The target is a winged helix-turn-helix domain-containing protein from Aeromonas.

Target sequence: MDPDHAPHLHAFGRFVLDSKQLTLTRSQDGNPTSVRVSAAEARLLHFFLTHAGCLHSKETLLAIGWDGRPVSASSLPVAIANLRRYLDTPEQEAVIRTLPRQGYLLMLSPAAMQAIPTTSPPP

Starting nanobody, numbered sequentially along the chain: QVQLVESGGGLVQAGGSLRLSCAASRSTSRIWIMGWYRQAPGKQRELVADINIDGDAKYADSVKGRFTIARDNAKNTAYLQMNSLKPEDTAVYYCNAIILGRGLEELWGQGTQVTVSS

The two are predicted to dock like this:
């Protein structure tokens, strides 16, 4: 018996990435809706999900998304912008952050996206 | 074929409590989201509460603070604790689940009547 019988379905919060059918499904108020994603977008999102919280260079993400094929300079920024649009929900369950000059990372928890702890007490 | 088995409905006085349960009829792939919808006569079906695979729950505004949803992933079962019931809560309550099989598969229970008398 194969214990991992749905390896192409990647659930996180109220999203499911289907890396075989190239869809991202989101459930909002109990009503699932799907968008089609590109192969590059699916590969990038899957890579982010399996390495959540880790910083990834632009070079790494280019290699993951396009299988090492040469692509235009705008390919990665466009893919990231699309992924951000698909993931944009009030719950902020999944947020792709840019670290200028360093790359991108995915945060999967709203609490993990909060600001650095402060020692300044309120008045 | 997987089916959802619902229980726990009935007649209760206003201010009372009921607990609904919903179980998958056999072990299946992971259940992504489980929850309840309700439909009163002459009204459209509305989401009451659901709970995702990570245990994060959402509620309709009309039930917040009175209803609590929980899930037991080992038993593929969800529970809806309904407290401080009002006549406006009278409806048929339908369990819903979306499972991760070969694709996303949506399942509906047959419905259970909840009647809250004034």
């Amino acid at each position: 018996m194969d214990p991992d019988h749905a390896p192409h379905l990647h659930a996180f919060g109220r999203f499911v990435l289907d890396s075989k059918q190239l869809t991202l499904t989101r459930s909002q108020d109990g009503n699932p809706t799907s968008v089609r994603v590109s192969a590059a977008e699916a590969r990038l999102l899957h890579f982010f999900l399996t390495h959540a919280g880790c910083l990834h260079s632009k070079e790494t993400l280019l290699a993951i998304g396009w299988d090492g094929r040469p692509v235009s300079a705008s390919s990665l920024p466009v893919a990231i912008a699309n992924l951000r649009r698909y993931l944009d929900t009030p719950e902020q369950e999944a947020v792709i952050r840019t670290l200028p000059r360093q790359g991108y990372l995915l945060m999967l928890s709203p609490a993990a996206m909060q600001a650095i702890p402060t020692t300044s007490p309120p008045p | 074929q997987v089916q959802l088995v619902e229980s726990g409905g009935g007649l209760v006085q206003a201010g009372g409590s009921l607990r609904l349960s919903c179980a998958a009829s056999r072990s299946t792939s992971r259940i992504w989201i489980m929850g309840w919808y309700r439909q009163a006569p002459g009204k459209q079906r509305e989401l009451v509460a659901d709970i995702n695979i990570d245990g994060d729950a959402k509620y309709a505004d009309s039930v917040k603070g009175r209803f609590t949803i929980a899930r037991d992933n080992a038993k593929n079962t969800a529970y809806l604790q309904m407290n401080s019931l009002k006549p406006e809560d009278t409806a048929v309550y339908y369990c819903n689940a979306i499972i991760l099989g070969r694709g996303l598969e949506e399942l509906w229970g047959q419905g259970t009547q909840v009647t809250v008398s004034s």

All structures and changes in binding described here are predictions, and none has been measured.

The first variant, D54->G in CDR2, ranks higher than the starting design and becomes the template, the design on which further mutations are made. The aspartate forms a hydrogen bond to the backbone of target G13, whereas glycine only grazes target A111 and Q114. Nearby, binder D56 gains a salt bridge with target R14, and binder N52 stops packing against that arginine. Removing one of the loop's acidic side chains may let it settle in a way that outweighs the lost hydrogen bond.

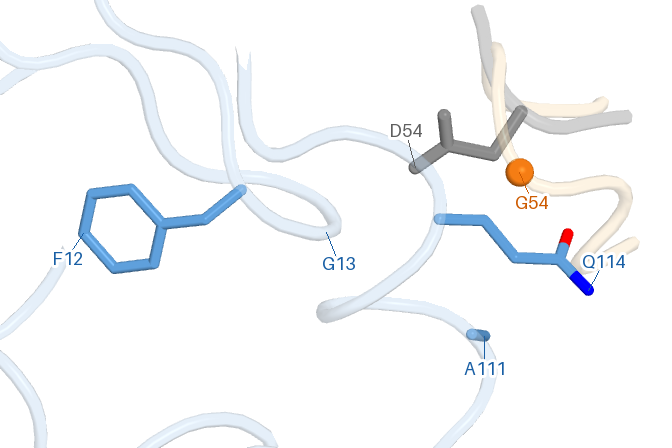
D54->G beside target G13, A111 and Q114, with the old side chain in gray, the new one in orange and target residues in blue. Dashes in these pictures mark polar contacts in a single prediction; the text goes by what most predictions agree on, which may be fewer bonds.

T28->Q, in CDR1, leaves the rank essentially unchanged and is not kept. Threonine and glutamine alike make only glancing contact with target D4, which suggests that this side chain contributes little.

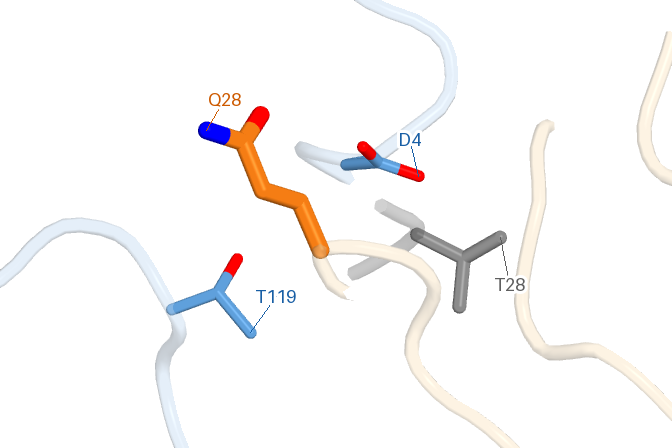
T28->Q with target D4 and T119.

With L100->F in CDR3, the nanobody is far less likely to bind, by the model. The leucine rests against target L9 and V16, two hydrophobic strand residues. The variant cannot be placed reliably on the target, so its contacts are unknown, but a rigid aromatic ring may be too bulky for a site that accommodates leucine. The template keeps L100.

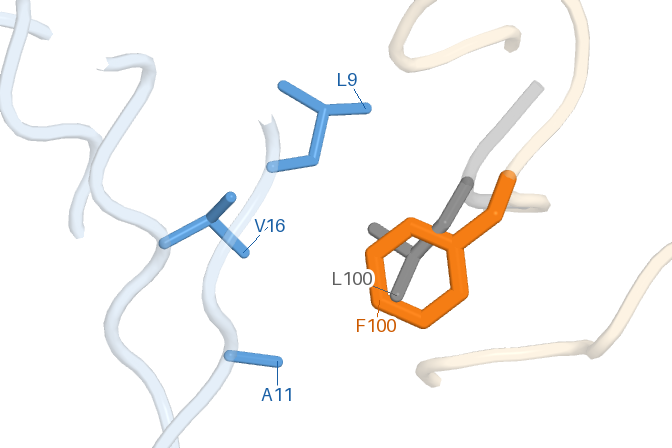
L100->F with target L9, A11 and V16.

The CDR2 mutation K58->Y is inferior by the score and is discarded. Lysine lies against target R14, despite their shared positive charge, and forms a salt bridge with target E91. Tyrosine instead packs against target D29 and makes a hydrogen bond to it. Although the like-charge pairing disappears, the neutral contact apparently does not compensate for the lost salt bridge and packing.

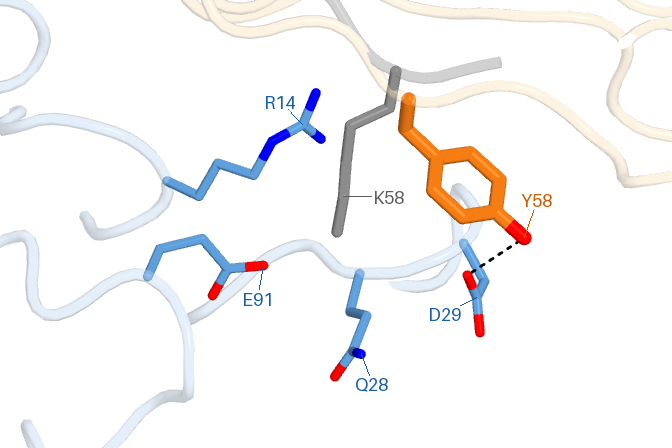
K58->Y among target R14, D29 and E91.

T28->V + I33->E + D56->Y ranks far lower than the template, and all three mutations are dropped. In the template, binder T28 brushes target D4, binder I33 brushes target R14 and S27, and binder D56 holds R14 through a salt bridge and a backbone hydrogen bond. The variant yields no dependable arrangement of the complex, so the contacts cannot show which mutation is responsible.

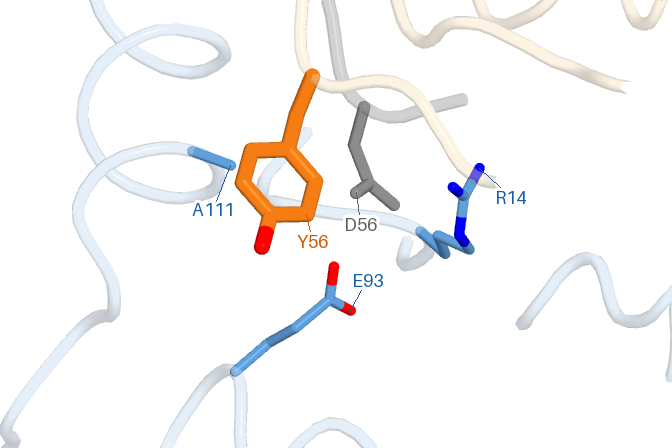
D56->Y with target R14, E93 and A111.

D56->E on its own is about level with the template by the score, so the aspartate stays. The longer glutamate retains the backbone hydrogen bond to target R14 and remains near the like charge of target E93, but loses the salt bridge with R14. Binder T28 and N52 gain packing against target D4 and G13, respectively. Either the salt bridge is worth little or these gains offset it.

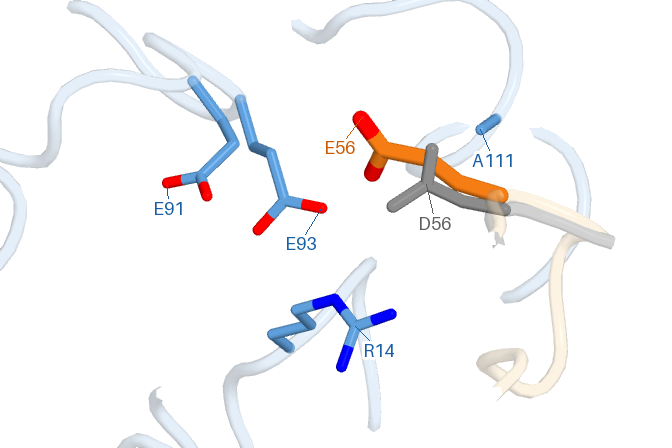
D56->E with target R14, E91 and E93.

The variant N52->L + I53->Y + G101->A is more likely to bind, by the model, and becomes the template. In CDR2, leucine packs against target G13 and R14, which asparagine only skims, and tyrosine reaches target I116 and P117, where isoleucine meets A115. In CDR3, alanine, like the glycine before it, has only faint contact around target A6 and L9. Binder R30 and W32 also come to rest on target I116, while binder D56 loses its backbone hydrogen bond to target R14 and its proximity to E93. Fuller nonpolar coverage of the target's loops is a plausible explanation, although no single mutation can be credited.

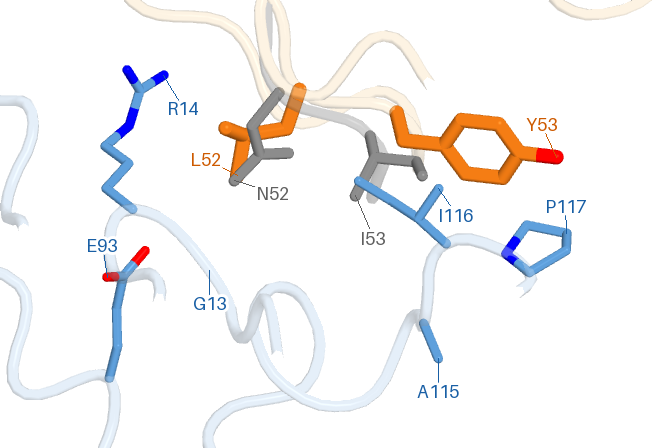
N52->L + I53->Y with target G13, R14, A115, I116 and P117.

L104->Y, in CDR3, ranks lower and is not retained. Leucine spans target V16 and T25, both on strands. Tyrosine keeps T25 but exchanges V16 for target P32, and binder R30 gains contact with target D4. The result suggests that aliphatic packing on V16 matters more than these replacements.

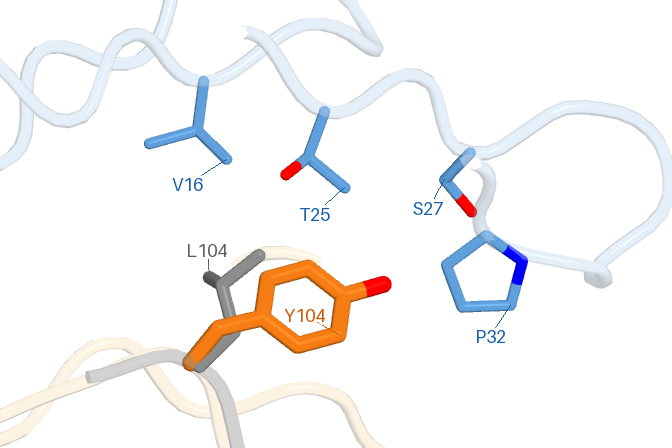
L104->Y with target V16, T25 and P32.

By the score, T28->Q + D56->G + L104->V is inferior, and the template stands. The glutamine gains a backbone hydrogen bond with target S120, but glycine gives up the aspartate's salt bridge with target R14 and its contact with A111. The shorter valine still touches target V16 but no longer packs against T25, and binder L47 loses its packing against target D29. The cost may be spread over several of these losses, which this variant does not separate.

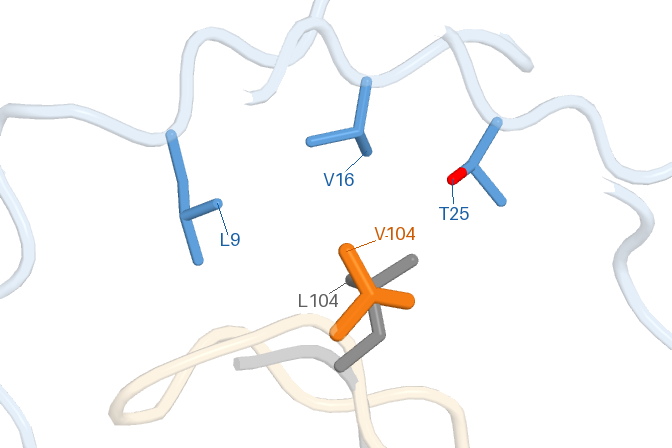
L104->V with target L9, V16 and T25.

The CDR3 mutation E106->N ranks higher and is carried forward. Glutamate hardly engages target G30 and P32, whereas asparagine forms a hydrogen bond to the G30 backbone and packs against P32. An amide can donate a hydrogen bond to a backbone carbonyl, which a carboxylate cannot, and this may underlie the gain. Other contacts shift too: binder W108 meets target G30 and binder S29 bonds to the backbone of target T119, while some packing on target R14, D29 and I116 is lost.

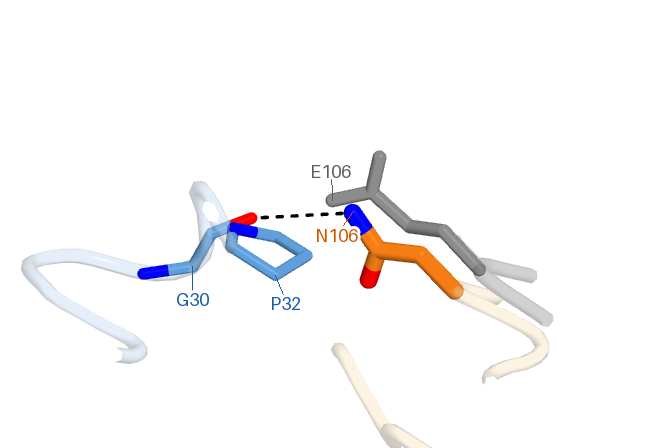
E106->N with target G30 and P32.

L52->Q makes the nanobody less likely to bind, by the model, so leucine remains. Both side chains lie against target G13 and R14, and the local contacts therefore do not explain the difference. Farther away, the newly acquired bond to target T119 and the packing of binder N106 and W108 disappear, while contacts form with target D29, A115 and I116. A nonpolar side chain may simply suit the aliphatic stem of R14 better than an amide does.

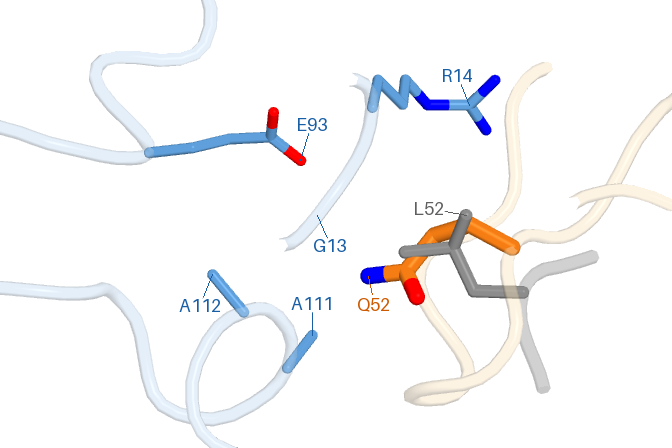
L52->Q with target G13, R14 and E93.

G54->T + K58->E + N106->R is superior by the score and becomes the template. Threonine packs against target A111, where glycine offers only a light touch on target Q114. The charge reversal at binder position 58 gives up the salt bridge with target E91 but turns the like-charge pairing with target R14 into a salt bridge. The glutamate also bonds to the backbone of target D29, though it lies near that residue's negative charge. Arginine preserves the hydrogen bond to the backbone of target G30 without the packing on P32. Charge complementarity with R14 is a reasonable explanation, but none of the three mutations is tested alone.

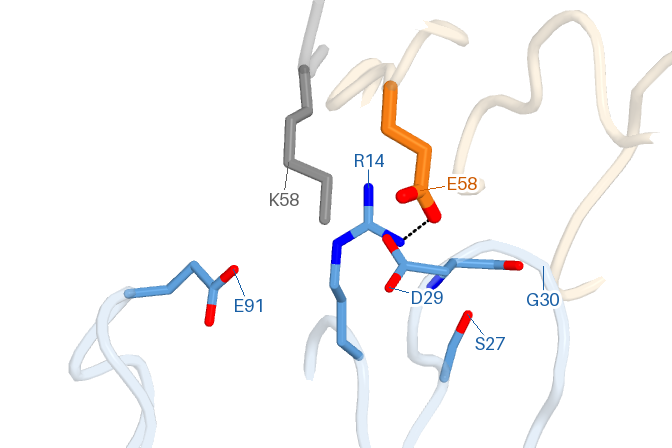
K58->E with target R14, D29 and E91.

The combination R26->K + R30->D + I98->N ranks far lower and is rejected. Lysine loses the salt bridge that binder R26 makes with target D4. Binder R30 bonds to the backbone of target A6 and L9 and lies against I116 and T118, whereas aspartate packs only against target M1. In CDR3, asparagine loosens the contact that isoleucine makes with target P32. The whole nanobody shifts, and its W32 loses packing on target R14 and F15. Since aspartate has neither the reach nor the hydrogen bond donors of arginine, position 30 is a likely contributor, though its effect is not isolated.

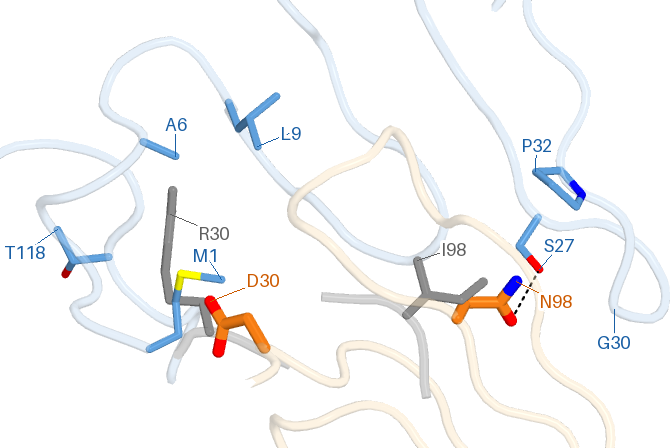
R30->D + I98->N with target M1, A6, L9, P32 and T118.

R26->K alone ranks about the same as the template, which keeps its arginine. The salt bridge with target D4 is again lost, and lysine finds no lasting partner. That bridge thus appears dispensable, which points to R30->D, I98->N or both as the main source of the preceding large drop.

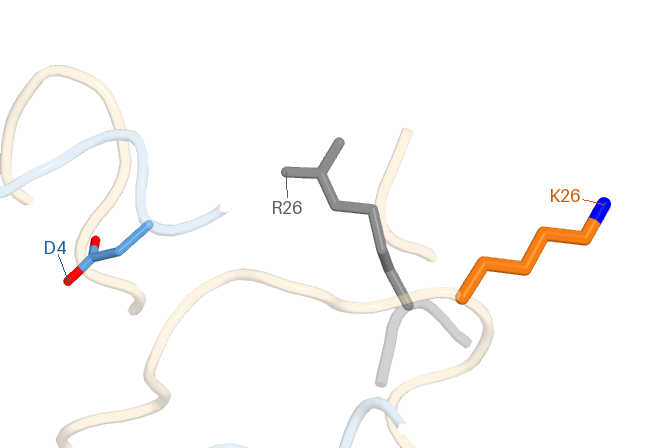
R26->K with target D4.

W32->H + A57->Y + G103->F is less likely to bind, by the model, and is not adopted. The CDR1 tryptophan bonds to the backbone of target G13 and covers target R14, F15, V16, T25, S27, P32 and I116. Histidine keeps the hydrogen bond but packs only against R14, V16 and I116. The tyrosine just reaches target R14, the phenylalanine meets target Q21, and binder D50 gains a salt bridge with R14. The smaller ring at position 32 probably loses more than these additions supply, although the other mutations may carry costs of their own.

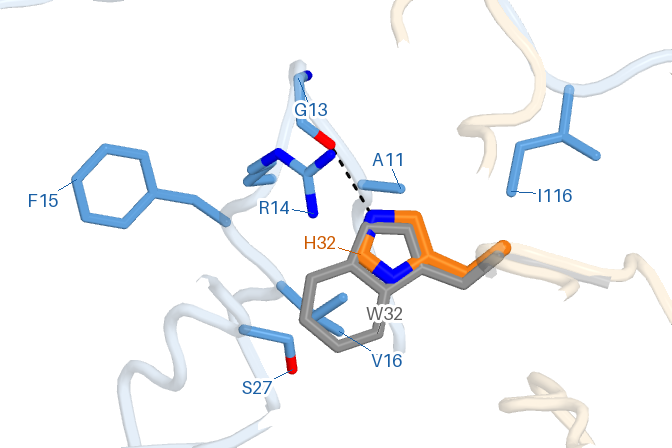
W32->H with target G13, R14, F15, V16, S27 and I116.

The best design overall carries N52->L + I53->Y + G54->T + K58->E + G101->A + E106->R relative to the starting nanobody. It ranks far higher than the start, and its interface is predicted with confidence.

Final sequence: QVQLVESGGGLVQAGGSLRLSCAASRSTSRIWIMGWYRQAPGKQRELVADILYTGDAEYADSVKGRFTIARDNAKNTAYLQMNSLKPEDTAVYYCNAIILARGLERLWGQGTQVTVSS

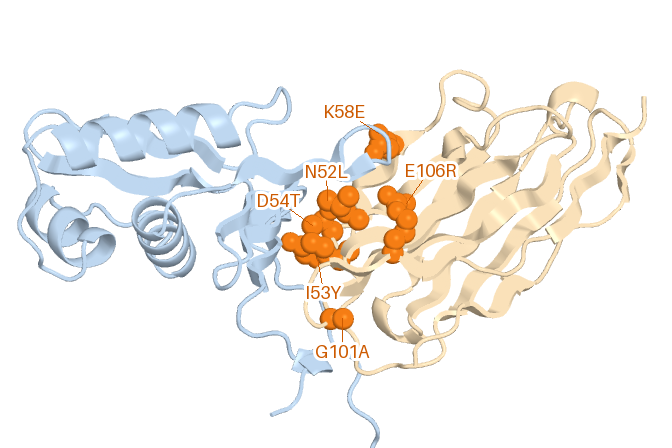
The final complex, with the target in pale blue, the binder in pale orange and the side chains that differ from the start as orange spheres.

Taken together, the predictions favor a binder that covers the target's strands with closely fitting nonpolar side chains. Binder W32 provides the broadest contact, with leucines at binder positions 100 and 104 around target L9, V16 and T25, and binder I98 against target P32. In CDR2, the favored design places leucine at 52 against target R14, tyrosine at 53 along the target loop from Q114 to P117, and a small uncharged residue at 54. Its polar contacts rely largely on the target's backbone, with binder R30 reaching A6 and L9 and a donor such as asparagine or arginine at binder position 106 reaching G30, while binder E58 complements target R14. The preferences at positions 30, 32, 53 and 98, and for glutamate at 58, rest on combined mutations and are less certain.

The predictions disfavor the aromatic replacements tried at binder positions 58, 100 and 104, as well as glutamine at 52. More tentatively, they argue against a smaller ring at 32, an acid at 30 or a polar residue at 98. They are largely indifferent to lysine at 26, glutamine at 28 and glutamate at 56, so a salt bridge seen in the model does not by itself mark a side chain as essential.